# Designing a nanobody against a PqqD family chaperone

The target is a PqqD family peptide modification chaperone from Actinomycetota.

Target sequence: MTISADTVVGRADVVWRRTFDRVLVRVPGEGVVVELAGTAVALWDRVEQPCRFDDLCAELAGRHGADLGTVTADVAAAVGELTAGGVLDGG

Starting nanobody, numbered sequentially along the chain: QVQLQESGGGLVQAGGSLRLSCAASGSVSSLNDMGWYRQAPGKEREFVAAIDTDGSTSYADSVKGRFTISRDNAKNTVYLQMNSLKPEDTAVYYCAVSLNGGFMITYWGQGTQVTVSS

The predicted pose of the binder on its target:
Amino acid sequence: MTISADTVVGRADVVWRRTFDRVLVRVPGEGVVVELAGTAVALWDRVEQPCRFDDLCAELAGRHGADLGTVTADVAAAVGELTAGGVLDGG
Amino acid sequence: QVQLQESGGGLVQAGGSLRLSCAASGSVSSLNDMGWYRQAPGKEREFVAAIDTDGSTSYADSVKGRFTISRDNAKNTVYLQMNSLKPEDTAVYYCAVSLNGGFMITYWGQGTQVTVSS
């Protein structure tokens, strides 16, 4: 899945609850609950305010000391999945 | 997006058996781990069983020897065979699946009630 560097990623209008180390999301009209843990929580926290995709990737790569190319591929997959599921808005 | 269809719950006498099913559909081409958790009234959700893409299984100590997890990759379906049921097994059973190994994102079903009467 390909996403543009300048795509703005944000939270969709969903019901969610934060615990100590997880976020539980219920998308209206969906039969599943989506649980975010680990790096997915960091992603969720960063997009509390809408954020360019390239800035999101750079921040997550810096936070984890990871290769930007690898992080970008992983973030693109996660953003694509969560956008298709109605958890995030991506553009 | 992922959709989960749970079935097989119900009321059963102690010592009896039930088989739970959870069929995953939608964007499931990269389906990874599948499993079952349960939650009794007033308690936290607890792990029951899981199975990975290679067929490796794990179980909570409380169900080992009585419960068997399996999956049918062609149908994207996970099963939980529950034998020798006890009243302590009474709970809502939740299917849990993941698609993306790079991020910890888990999809939870709506749950199916299992009630074991003595």

All structures here are modeled, and the binding effects estimated from them have not been tested by experiment.

## CDR3 and the target's helices

The first candidate, G102R in the binder's CDR3, is predicted to strengthen binding. Glycine makes no persistent contact, whereas arginine lies against D74 on a target helix and forms a salt bridge with it. The gain may come from placing a side chain there, or from replacing a flexible glycine, as much as from the charge. This becomes the running best.

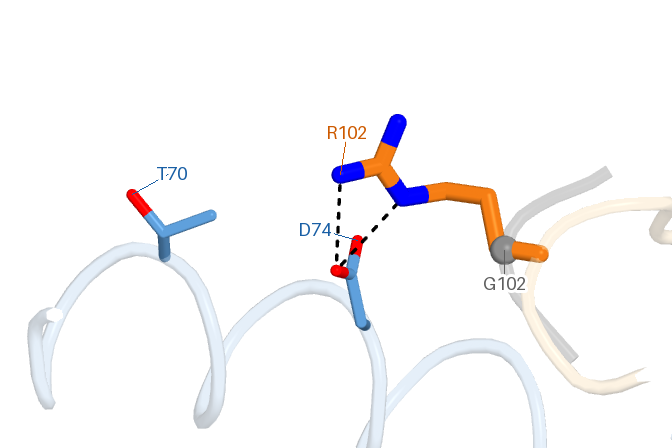
G102R near target T70 and D74, with the old side chain in gray, the new one in orange and target residues in blue. In every panel, a dashed line is a polar contact in that particular model; some don't hold up in repeat predictions, and the text doesn't count them.

With S30R, L99Y and M104P added together, computed binding goes up. In CDR3, Y99 keeps leucine's contact with target E81 and adds a hydrogen bond, while P104 preserves the packing and backbone hydrogen bond with target A37. R30, in CDR1, only grazes target A77, and binder Q1 loses a backbone bond to target A84. No single mutation can be credited, and all three are carried forward.

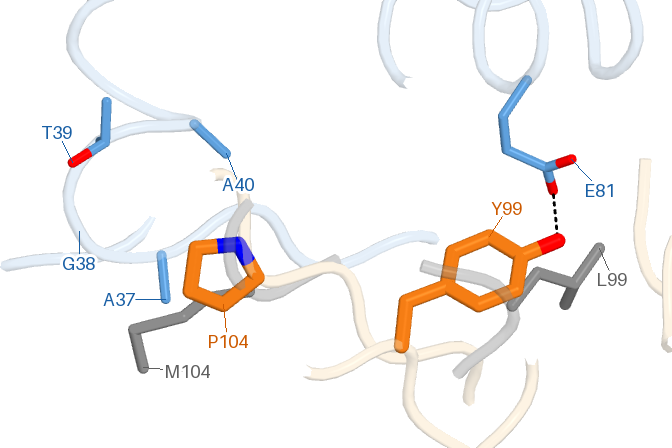
M104P and L99Y with target A37, T39, A40 and E81.

I105Y is predicted to impair binding. The CDR3 isoleucine sits against target L36 and L82. Tyrosine keeps L82 but trades L36 for E81, which binder Y99 no longer contacts. Although binder R30 settles closer to target A77, the ring seems a poor fit for this aliphatic patch, and I105 stays.

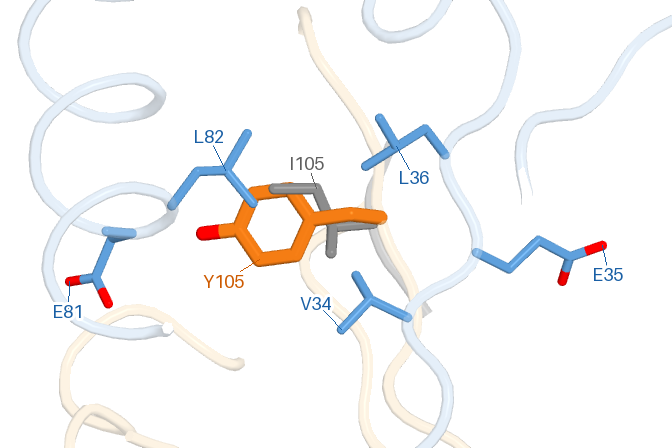
I105Y beside target L36, E81 and L82.

T57A, in CDR2, is predicted to be neutral. Neither residue engages the target, so the running best is unchanged.

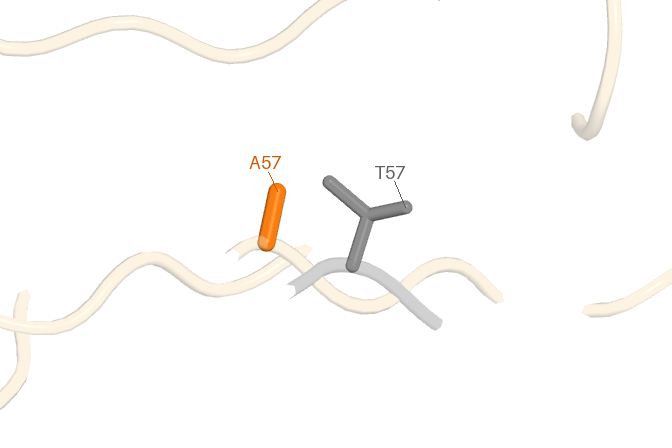
T57A, with no target residue close enough to draw.

Combining R102H, F103R and P104Y in CDR3 is predicted to weaken binding sharply. F103 fills a largely hydrophobic pocket lined by target T39, A40, L43, L60, D74, V75 and A78, whereas arginine leaves it and merely brushes target A37. H102 loses target D74, and Y104 keeps the backbone bond to A37 while leaning toward target G38 and T39. The emptied pocket is the likeliest cause, though it is not isolated here, and the set is dropped.

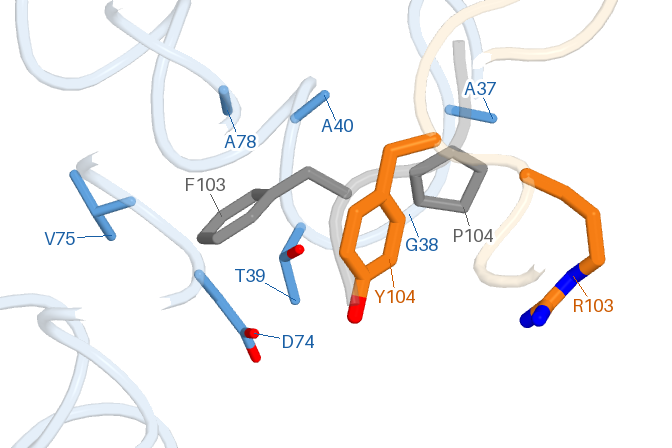
P104Y and F103R with target A37, T39, A40, D74, V75 and A78.

## The strand pairing and its surroundings

The T106L candidate is expected to be a much weaker binder. T106 in CDR3 pairs its backbone with E35 on a target strand, and with leucine the complex cannot be modeled reliably. Threonine's small, β-branched side chain may help keep this segment extended, and it is retained.

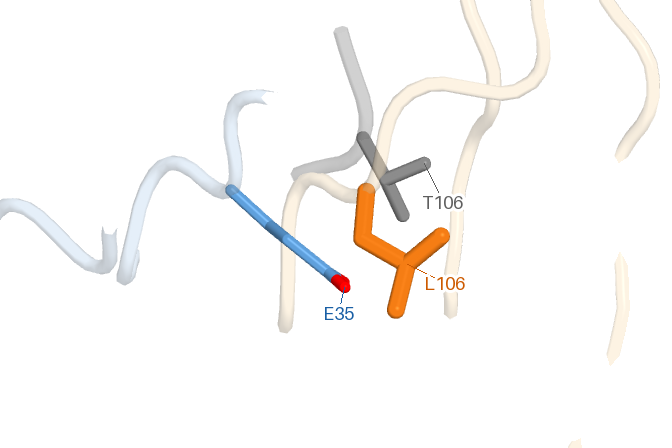
T106L beside target E35, with the variant laid onto the earlier design's pose.

For S27A, R102V and P104W together, computed binding goes down steeply. A27 in CDR1, like serine, only skims target E81. V102 still touches target D74 and gains a backbone hydrogen bond to target T39, but cannot form the salt bridge. W104 keeps proline's contacts with target A37, while binder Y99 loses its hydrogen bond to E81. These modest shifts do not clearly explain so large a loss, and none of the mutations is kept.

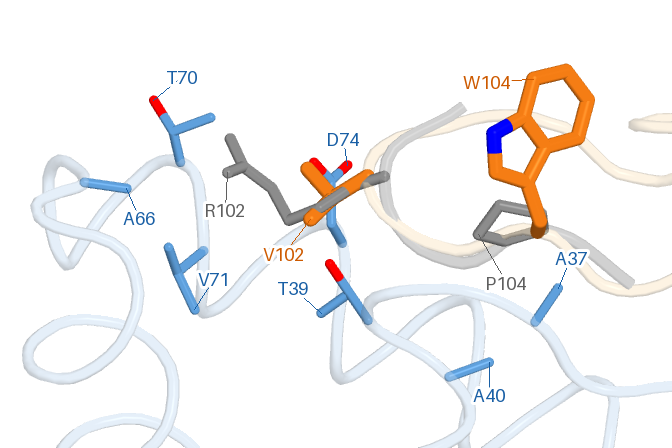
P104W and R102V with target A37, T39, A40, V71 and D74.

M34R, in the binder's CDR1, is predicted to be beneficial. Neither side chain contacts the target, so any effect is presumably indirect. At the binder's N-terminus, V2 gains packing and a hydrogen bond with target E30, plus a backbone pairing with target G31. Meanwhile binder Y99 loses its hydrogen bond to target E81, and binder Q110 leaves target G31. The closer N-terminal fit may account for the gain, though how arginine brings it about is unclear. This is the new running best.

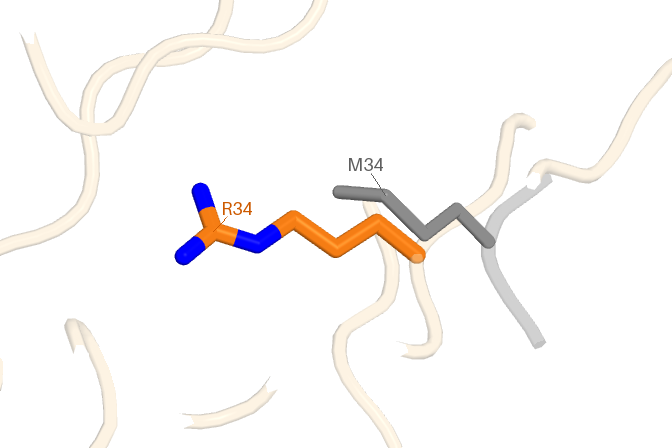
M34R, with no target residue near enough to show.

On this background, I105Y is predicted to be strongly deleterious. Tyrosine again exchanges target L36 for E81. Binder R102 picks up target V71, but binder V2 and Q3 lose contacts with the target's E30–G31 loop. The two results together suggest that the L36–L82 patch prefers a compact aliphatic side chain, and isoleucine remains.

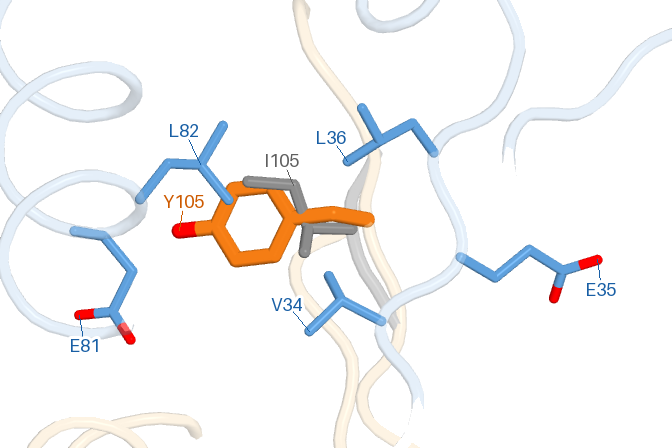
I105Y with target V34, L36, E81 and L82.

## Contacts around target E81 and D74

Y99G, F103Y and Y107F, all in CDR3, are together predicted to weaken binding. Glycine gives up Y99's contacts with target A77 and E81, and F107 stays against target V34 but no longer touches or hydrogen-bonds to E81. Y103 preserves the pocket contacts and adds a hydrogen bond to target H64. The binder's N-terminus loosens, while its I105, W108 and Q110 gain some packing. Releasing E81 plausibly outweighs the gains, but F103Y cannot be judged separately, and the running best stands.

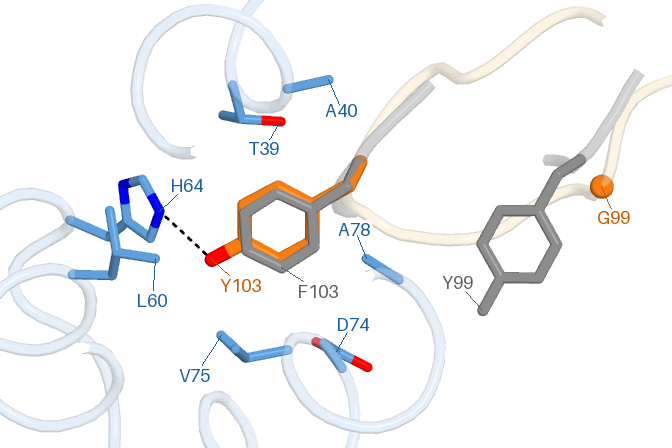
F103Y and Y99G with target T39, A40, L60, H64, D74, V75 and A78.

Computed binding goes down substantially with L31F in the binder's CDR1. Leucine hardly reaches target E81, and phenylalanine rests against it. Binder V2, however, loses contacts with target E30, G31 and V32, while binder Q110 returns to target G31. The ring may shift the nanobody at the expense of its N-terminal grip, so leucine is kept.

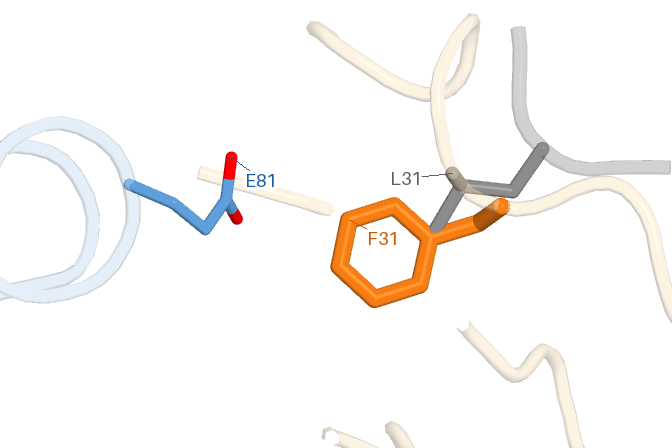
L31F beside target E81, with the old binder laid onto the new pose.

R102P is predicted to leave binding about the same. In the running best, R102 makes a backbone hydrogen bond to target T39 as well as its contacts with target D74. Proline keeps that bond and the packing, losing only the salt bridge, so the charge appears dispensable here. With no clear gain, arginine stays.

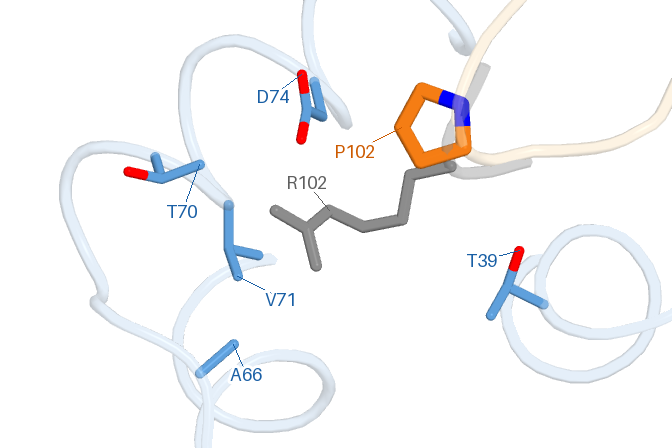
R102P with target T39, V71 and D74.

The candidate carrying P104N, I105K and Y107N is expected to be a far weaker binder. The original residues cover target A37, L36, L82, V34 and E81, and the model finds no trustworthy placement for the variant. Polar and charged side chains probably suit this mostly nonpolar surface badly, although their individual effects are unknown. The set is discarded.

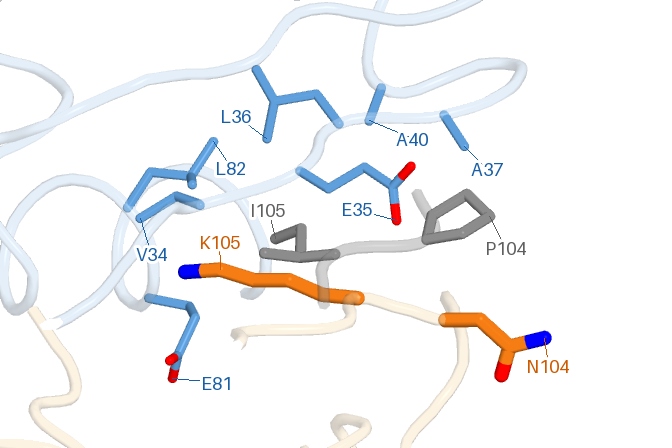
I105K and P104N near target L36, A37 and L82, with the variant laid onto the earlier design's pose.

R102N is predicted to be neutral. Asparagine replaces the salt bridge to target D74 with a hydrogen bond, keeping the packing and the backbone bond to target T39. Quite different side chains seem able to serve here, and the running best is unchanged.

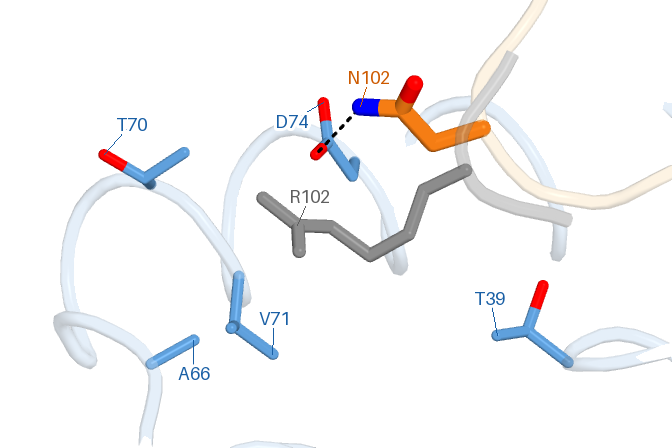
R102N with target T39, V71 and D74.

Together, L31Y, Y99L and R102H are predicted to impair binding severely. Binder Y31 makes no lasting contact, L99 keeps target E81 but loses A77, and H102 interacts much as asparagine does. Binder V2 and Q3 lose contacts with the target's E30–G31 loop, though binder Q1 and Q110 gain contacts with target A84 and G31, respectively. The resemblance to L31F casts suspicion on the ring at binder position 31 without proving it responsible. None of these is carried forward.

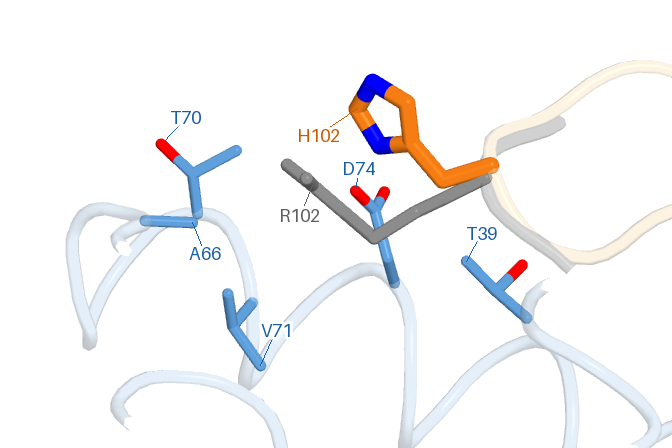
R102H with target T39, V71 and D74.

## The hydrophobic pocket and the interface edges

With F103L, computed binding goes down. Leucine stays in the pocket but no longer reaches target L60 or V75. Binder R102 also loses its backbone bond to target T39, and binder Q3 its bond to target G31. The smaller side chain probably underfills the site, and phenylalanine is retained.

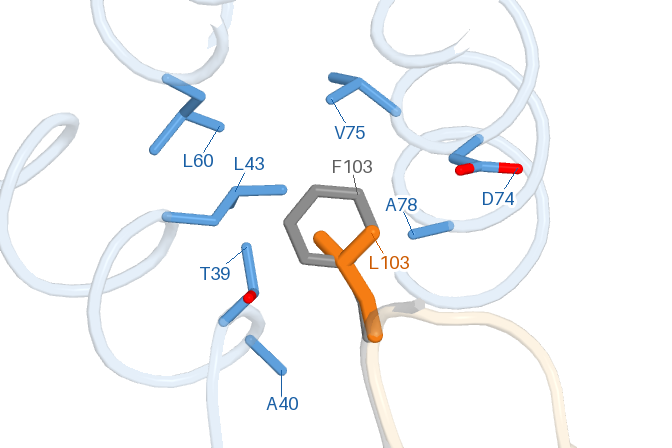
F103L among target T39, A40, L43, L60, D74, V75 and A78.

F103M is predicted to be deleterious. Methionine keeps target V75 but misses L60 and D74. Both aliphatic replacements lose L60, which suggests that the pocket needs the ring's reach and breadth as well as hydrophobicity. F103 stays.

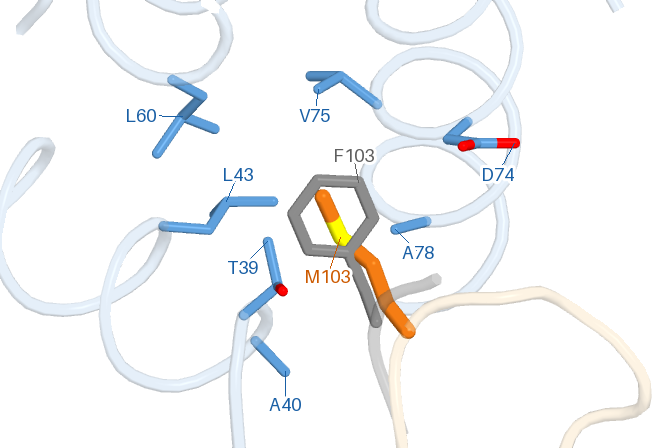
F103M among target T39, A40, L43, L60, D74, V75 and A78.

The V28Y candidate, altered in CDR1, is expected to be a weaker binder. Tyrosine, like valine, makes only glancing contact with target E81. Binder S27 leaves target A84 and binder V2 loses contacts with target E30 and G31, while binder Q110 gains G31. The extra bulk seems to disturb its neighbors, and the mutation is not kept.

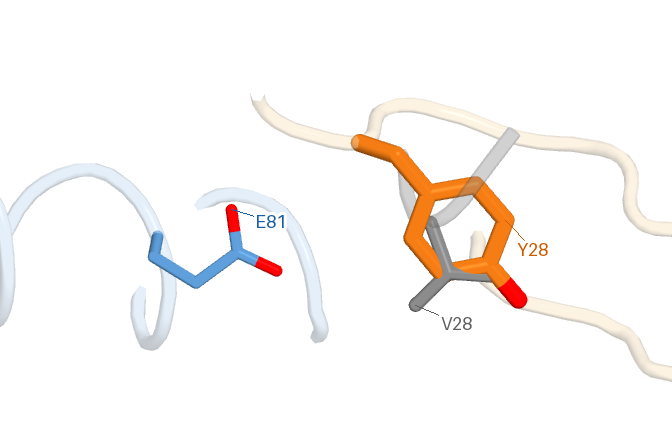
V28Y near target E81.

T106F is predicted to weaken binding greatly. The backbone bond to target E35 survives, but the ring adds no steady contact and binder V2 again loosens from target E30 and G31. As with leucine, a larger hydrophobic residue appears unsuited to this strand position, though the contacts explain the loss only partly. Threonine remains.

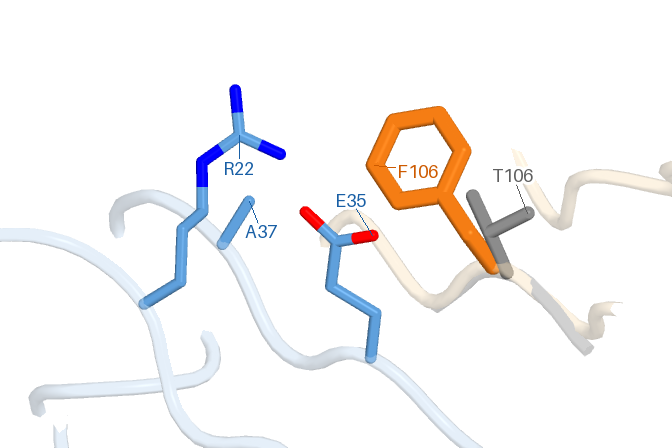
T106F with target R22, E35 and A37.

## What this target wants from a binder

The best design overall carries S30R, M34R, L99Y, G102R and M104P. Its interface is modeled with confidence, and it is expected to be a much stronger binder than the starting nanobody.

Final sequence: QVQLQESGGGLVQAGGSLRLSCAASGSVSRLNDRGWYRQAPGKEREFVAAIDTDGSTSYADSVKGRFTISRDNAKNTVYLQMNSLKPEDTAVYYCAVSYNGRFPITYWGQGTQVTVSS

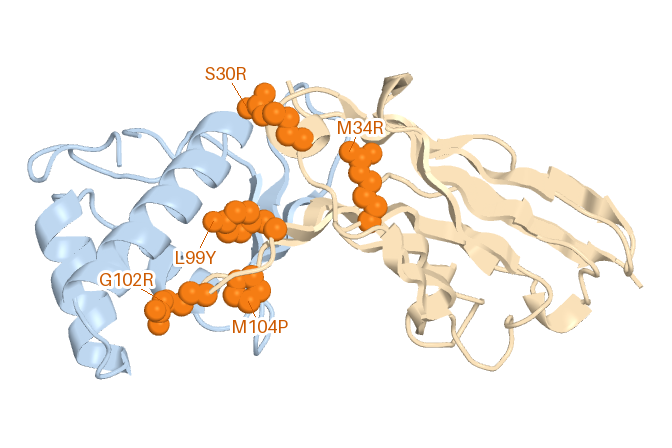
The final complex, with the target in pale blue, the binder in pale orange and side chains that differ from the start as orange spheres.

The predictions favor a CDR3 that runs along the target's strand, with the backbones of binder P104, T106 and framework W108 bonded to target A37, E35 and V33. They favor an aromatic ring at binder position 103, reaching target L60 in the pocket, a compact aliphatic residue at 105 against target L36 and L82, and a small threonine at 106.

Around this core, binder Y99 and Y107 cover target A77, E81 and V34, although neither is tested alone. Binder position 102 is more forgiving, with arginine, proline and asparagine all lying against target D74 and faring alike. The binder's V2, Q3 and L4 hold the target's G29–V32 loop, a grip that tightens with M34R and slackens in many candidates predicted to bind less well.

The predictions argue against aliphatic or charged replacements for binder F103, tyrosine at 105, bulk at 106, wholesale polar substitution across 104, 105 and 107, and aromatic rings at CDR1 positions 28 and 31.